Side-chain replacements in a nanobody against a Gemmataceae plasmid stabilization protein

The starting design is a nanobody of 119 residues, modelled against a largely helical face of a plasmid stabilization system protein from Gemmataceae. The target sequence may represent only one domain. All structures and binding effects described here are inferred by computation, and none has been observed.

Target: MNSPLQFHPATREEIREAYRWYEQQLTGLGQQFLDDCQNLFALIAESPLRFAFAEDDIREATLKRFPYTVYYRIVADHVRVLAIYHNARGNEPWRLRE

Starting design: QVQLQESGGGLVQAGGSLRLSCAASGSTISGFNIGWYRQAPGKLRELVAAISSDGSTYYADSVKGRFTISRDNAKNTVYLQMNSLKAEDTAVYYCNALDIESEYVSMYWGQGTQVTVSS

Structure prediction before any mutation:
Amino acid sequence: MNSPLQFHPATREEIREAYRWYEQQLTGLGQQFLDDCQNLFALIAESPLRFAFAEDDIREATLKRFPYTVYYRIVADHVRVLAIYHNARGNEPWRLRE
Amino acid sequence: QVQLQESGGGLVQAGGSLRLSCAASGSTISGFNIGWYRQAPGKLRELVAAISSDGSTYYADSVKGRFTISRDNAKNTVYLQMNSLKAEDTAVYYCNALDIESEYVSMYWGQGTQVTVSS
Repeated sequence: MNSPLQFHPATREEIREAYRWYEQQLTGLGQQFLDDCQNLFALIAESPLRFAFAEDDIREATLKRFPYTVYYRIVADHVRVLAIYHNARGNEPWRLRE
Repeated sequence: QVQLQESGGGLVQAGGSLRLSCAASGSTISGFNIGWYRQAPGKLRELVAAISSDGSTYYADSVKGRFTISRDNAKNTVYLQMNSLKAEDTAVYYCNALDIESEYVSMYWGQGTQVTVSS
């Protein structure tokens, strides 16, 4: 019983920027990041209530192998992924995303 | 809109082989990250194998050396070759596609195909 995921437009460049950065560190590392993202998205879709709240109605789920957190909220008939964001970064634009 | 359809599941004796197919329609999936997942009764869905658009692969430790993921872009299809099957491989197998190439990120699931390994 999977909830459909809808991705905020900003998430595309967040994922691709991280992918490019890891590929620059080591060939193949960006792919491992993408695999970790895909797996976490699958878990969120399967069990959207399993992860803790970060703030208000926004939940947070951290990647298994990389220091990134997926921020999302649950809307009536789907999950809205707001951001994929590095854990150490401070300017948290996901707080303003709808 | 992409639709994914798994096929090739069935009943097989331990030690046997199966090849699963994940056929896509509605768009080409050559640029997508494709994963095979499985779910046994009472267990959570787990990633088994993945293949990127550039051919890079990942395998769960439980299947390394026995399973091979491959992509045929001309047929818009991803395969999972499963050799030396064991009873613990019994599960529903699902195909998942993650698109980060288009204007928006999208993720798609197939409906699943049952694999049953008997002794």

Residues are numbered sequentially along each chain, without an antibody numbering scheme. The binder's CDR3 loop makes most of the contacts, reaching target F7, P9, R12, I15, R16, L34, Q38 and F41. CDR1 meets target L34, D35 and Q38, CDR2 meets target Q31, and the framework lies against target A42 and E46. Each design is compared with its parent, the best design up to that point.

There is reason to expect that G35->D makes binding much weaker. Binder G35, in CDR1, only grazes target Q38, and with aspartate no reliable pose emerges. The site may lack room for a side chain, particularly a charged one that needs water or a partner.

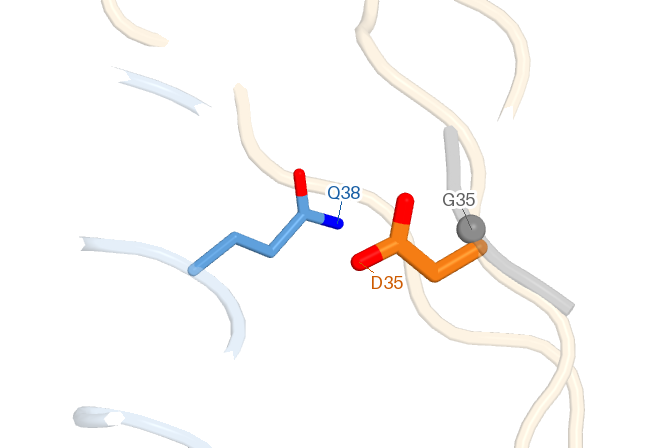
G35->D beside target Q38, with the old residue in gray, the new one in orange and target residues in blue. Each close-up shows one of several predicted models, with close polar atoms joined by dashes; the text counts only contacts that most of the models share.

For V105->L, the predicted outcome is a large loss of affinity. In CDR3, binder V105 nestles against target F7, R12 and I15, whereas the leucine design has no dependable placement. Both side chains are hydrophobic, so the likely difficulty is leucine's longer reach and different branching.

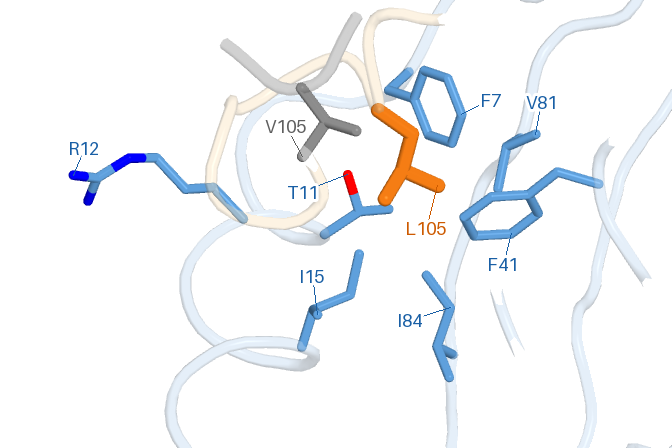
V105->L on the parent's pose, with nearby target residues including F7, R12 and I15.

Carrying V105->A, the modelled complex appears far less stable than the parent. Again no convincing pose is found. Alanine removes two methyl groups that help cover target F7, R12 and I15, suggesting that this site needs filling as well as a close fit.

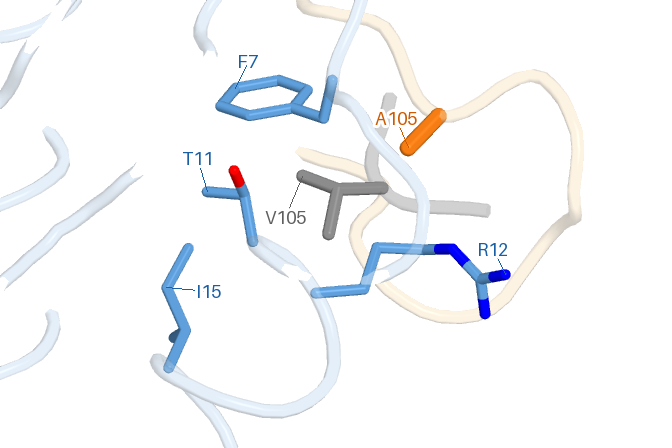
V105->A with target F7, T11, R12 and I15.

The replacement S102->L is expected to weaken binding greatly. Binder S102, in CDR3, hydrogen-bonds to target R12 through the backbone, and the leucine design cannot be placed with confidence. Leucine could in principle keep a backbone bond, so the contacts alone do not explain this.

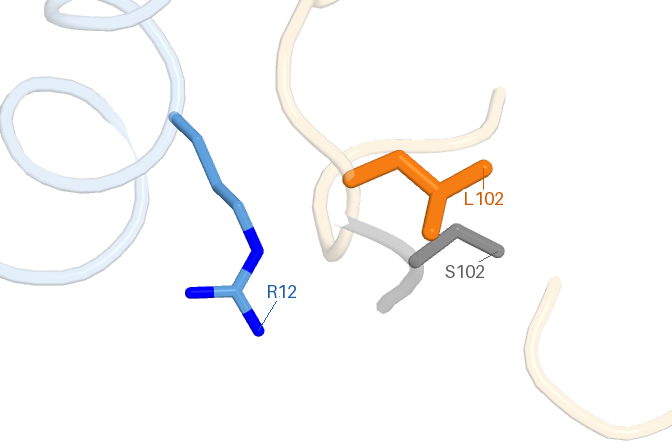
S102->L on the parent's pose, beside target R12.

For V105->I, the prediction is a loss of affinity. Isoleucine still touches target R12 and I15 but trades F7 for R16, and the pose shifts. Binder L98 leaves target F41, binder E101 loses its backbone bond to target R12, and binder Y104 leaves target P9. Isoleucine shares valine's branching and costs less than leucine or alanine, yet even one extra carbon seems to displace the loop.

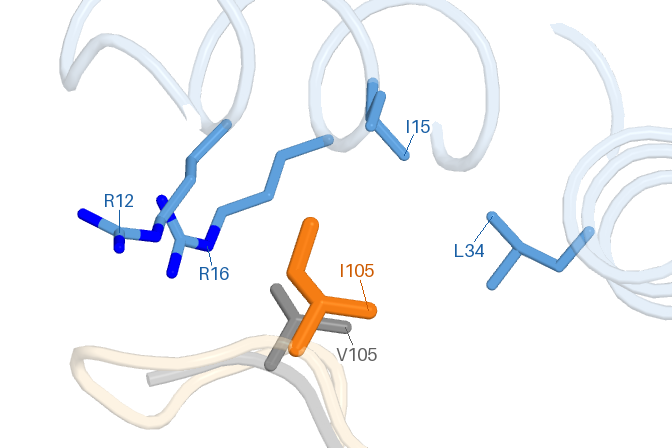
V105->I with target R12, I15, R16 and L34, the parent overlaid on the new pose.

With I34->Q/M107->W, the modelled complex appears much less stable than the parent. Binder I34 in CDR1 scarcely reaches target Q38, while binder M107 in CDR3 rests on target F41. The double replacement yields no reliable pose. Glutamine may disturb the nanobody's core, or rigid tryptophan may not fit where flexible methionine does, but the effects cannot be separated.

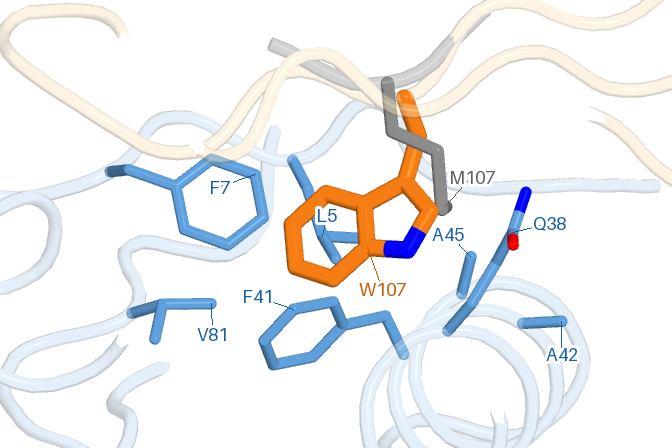
M107->W on the parent's pose, with nearby target residues including F7, F41 and A42.

We can expect A97->D to make binding much weaker. Binder A97, at the base of CDR3, has only marginal contact with target Q38, and the aspartate design finds no settled position. Burying a charge here could disrupt the loop's support.

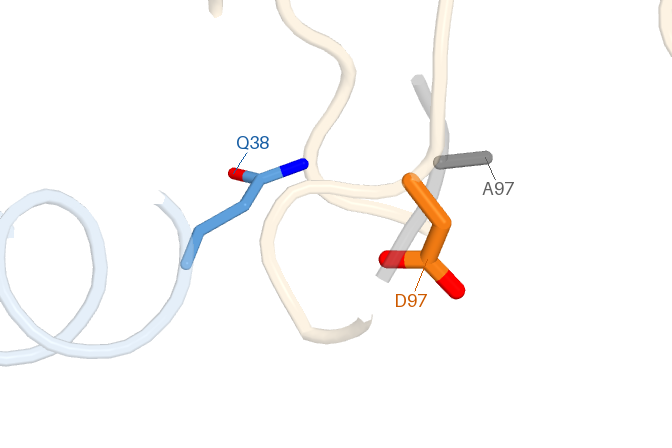
A97->D on the parent's pose, beside target Q38.

The predicted outcome of S52->L is lower affinity. In CDR2, binder S52 lies against target Q31 and hydrogen-bonds to it, while leucine merely brushes target Y19 and Q31. The pose shifts, adding hydrogen bonds to target Q38 and R12 and packing between binder Y58 and target Q31. However, binder Q39 loses its bond to target E46, and binder L98 and I100 leave target F41 and L34, respectively. A small polar residue seems the better partner for the glutamine.

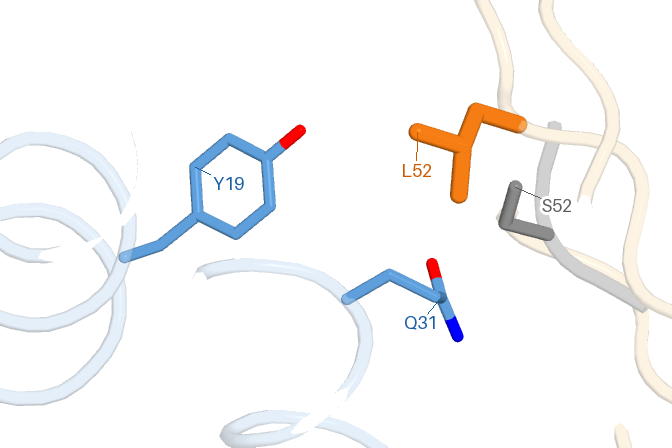
S52->L with target Y19 and Q31.

Carrying S102->Y, the computed complex appears far less stable than the parent. The backbone bond to target R12 survives, but neighboring binder E101 loses its salt bridge to target R16. Position 102 may therefore influence how the loop presents its other side chains.

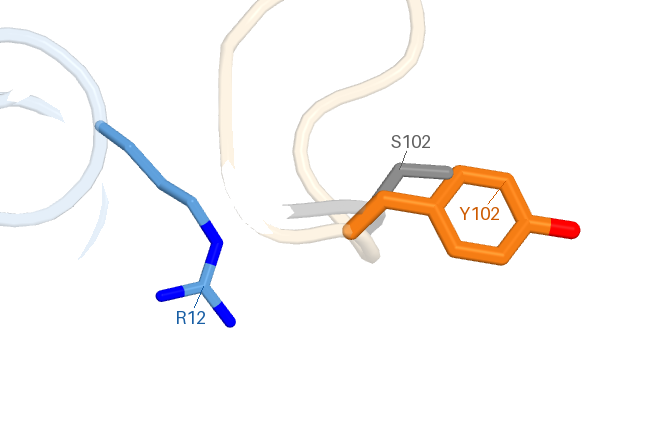
S102->Y beside target R12.

There is reason to expect that Y104->I makes binding neither stronger nor weaker. Either side chain at this CDR3 position rests on target P9. A nonpolar surface appears sufficient, without tyrosine's ring or hydroxyl.

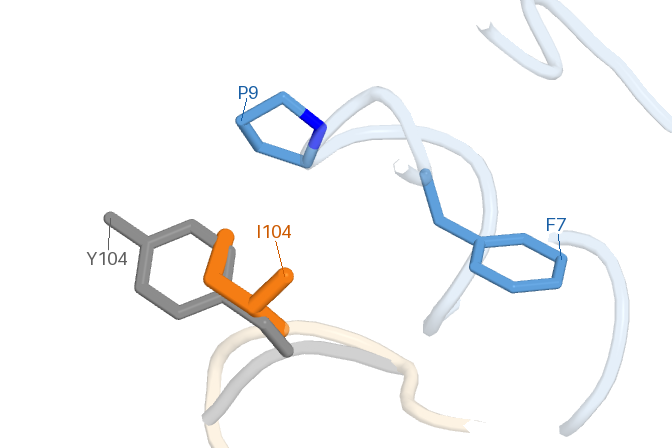
Y104->I with target F7 and P9.

For S106->F, the predicted outcome is a steep drop in affinity. Binder S106 in CDR3 just skims target F7, and phenylalanine leaves the design without a credible pose. The large ring may crowd the loop: a faint contact need not mean spare room.

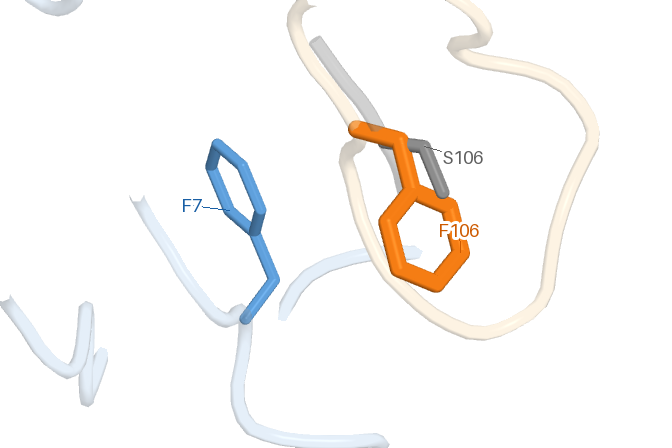
S106->F on the parent's pose, beside target F7.

Carrying N33->K/D54->G, the modelled complex appears more stable than the parent. In CDR1, binder N33 lies against target L34 and Q38 and hydrogen-bonds to D35 and Q38. Lysine keeps the packing and the backbone bond to target Q38, giving up the side-chain bond to it. It also lies along target D35, forms a salt bridge with it and hydrogen-bonds to target Q31. In CDR2, binder D54 hardly reaches target Q31, and glycine makes no lasting contact. Binder Y37 gains a bond to the backbone of target Q38. Adding a positive charge and removing a negative one both plausibly suit the acidic target D35, but neither replacement is tested alone. This design becomes the parent.

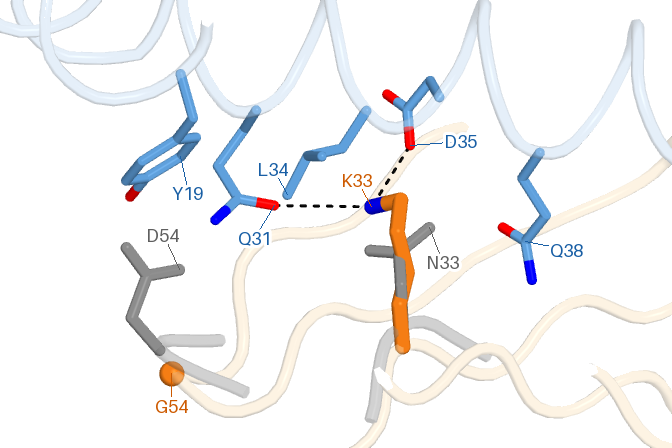
N33->K/D54->G with target Y19, Q31, L34, D35 and Q38.

Binding is expected to be much weaker with S102->G. The backbone bond to target R12 remains, while binder K33 loses its bond to target Q31, which hardly explains so large an effect. Since leucine, tyrosine and glycine all fare poorly, serine's small polar side chain may help shape the loop.

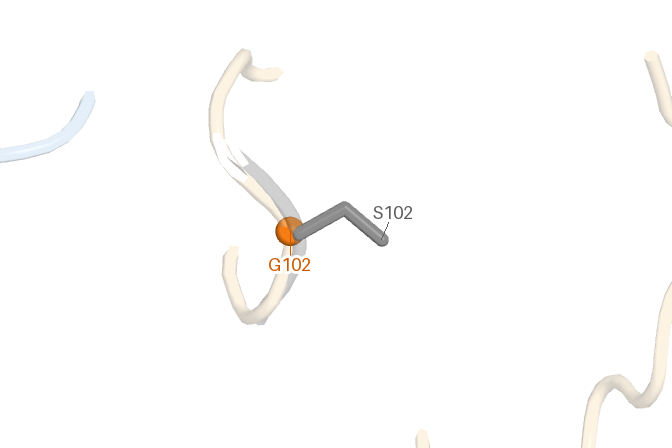
S102->G, with no target residue near enough to be drawn.

For Y58->N, the predicted outcome is a gain of affinity. Binder Y58 in CDR2 presses against target D35, which the smaller asparagine only grazes. In the framework, binder Y37 moves its hydrogen bond from the backbone of target Q38 to target N39, and binder L47 now lies against that same asparagine. Removing the ring may let the framework settle more comfortably on the helix. This design becomes the parent, with K33 and G54 retained.

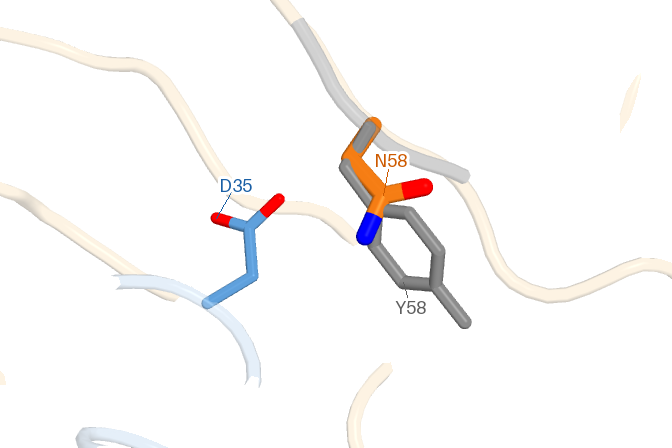
Y58->N beside target D35.

With I34->V/L98->N, the modelled complex appears far less stable than the parent. Binder I34 is at the fringe of target Q38, whereas binder L98 in CDR3 covers target Q38 and F41. No trustworthy pose results. Placing a polar amide against the phenylalanine is a plausible cost, although the valine may also contribute.

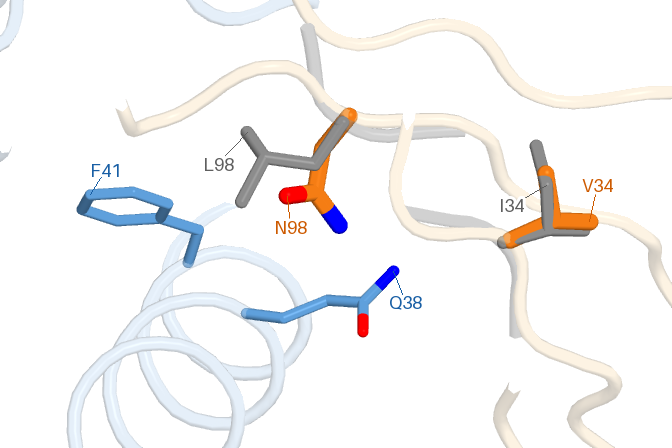
I34->V/L98->N on the parent's pose, with target Q38 and F41.

There is reason to expect that I100->L/S106->T weakens binding. Both replacements lie in CDR3. Leucine keeps isoleucine's contacts with target I15 and L34 and its backbone bond to target R16, and adds a backbone bond to target R12. Threonine, like serine, only skims target F7. Binder V105, however, loses contact with target I15. That lost packing may outweigh the added bond, though we cannot tell which replacement causes it.

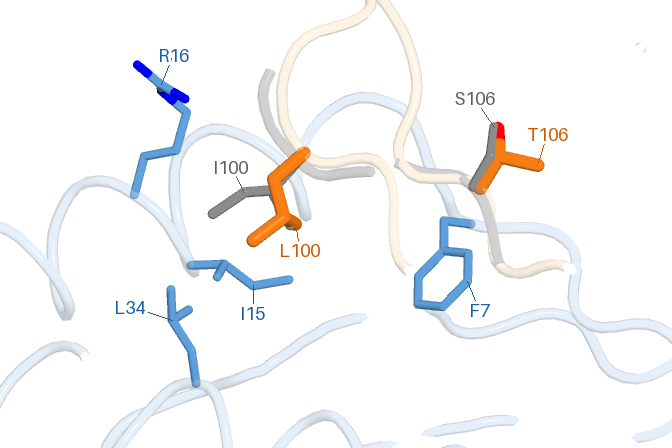
I100->L/S106->T with target F7, I15, R16 and L34.

For E101->D, the prediction is essentially no change in affinity. The shorter acid in CDR3 preserves both the salt bridge to target R16 and the backbone bond to target R12, perhaps because the flexible arginine accommodates either length. The parent keeps E101.

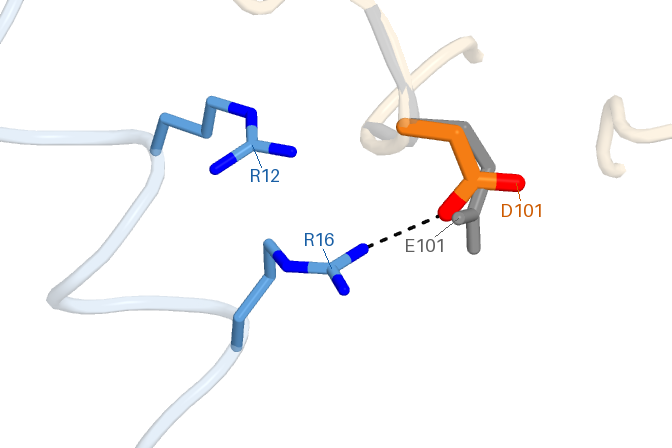
E101->D with target R12 and R16.

The best design overall carries N33->K/D54->G/Y58->N. It has a confidently modelled interface and is predicted to bind far better than the starting design.

Final design: QVQLQESGGGLVQAGGSLRLSCAASGSTISGFKIGWYRQAPGKLRELVAAISSGGSTNYADSVKGRFTISRDNAKNTVYLQMNSLKAEDTAVYYCNALDIESEYVSMYWGQGTQVTVSS

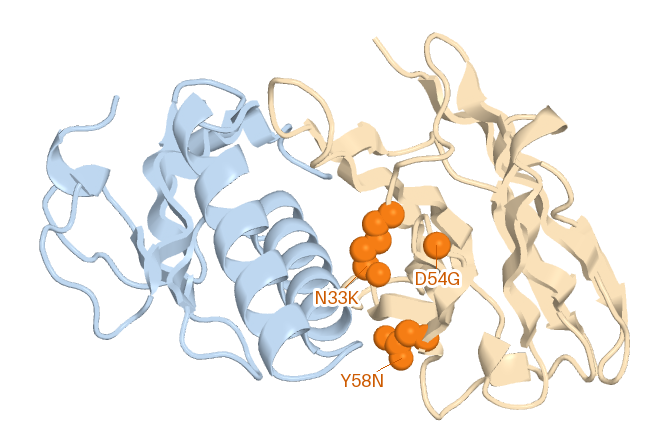
The whole final complex, with the target in pale blue, the binder in pale orange and the changed side chains as orange spheres.

For this target, the predictions favor a closely fitted hydrophobic CDR3: binder V105 against target F7, R12 and I15, binder I100 against target I15 and L34, and binder L98 and M107 against target F41. They favor keeping serine at binder position 102, while position 101 accepts either acid opposite target R16 and position 104 accepts tyrosine or isoleucine on target P9.

Along the target helix bearing Q31, D35 and Q38, the predictions favor binder K33 together with G54, a small polar S52, and asparagine over tyrosine at 58. Binder N96 bonds to target Q38, and the framework adds contacts with target N39, A42 and E46. The changes to avoid are aspartate at binder positions 35 or 97, leucine at 52, a large ring at 106, and the tested departures from S102 and V105.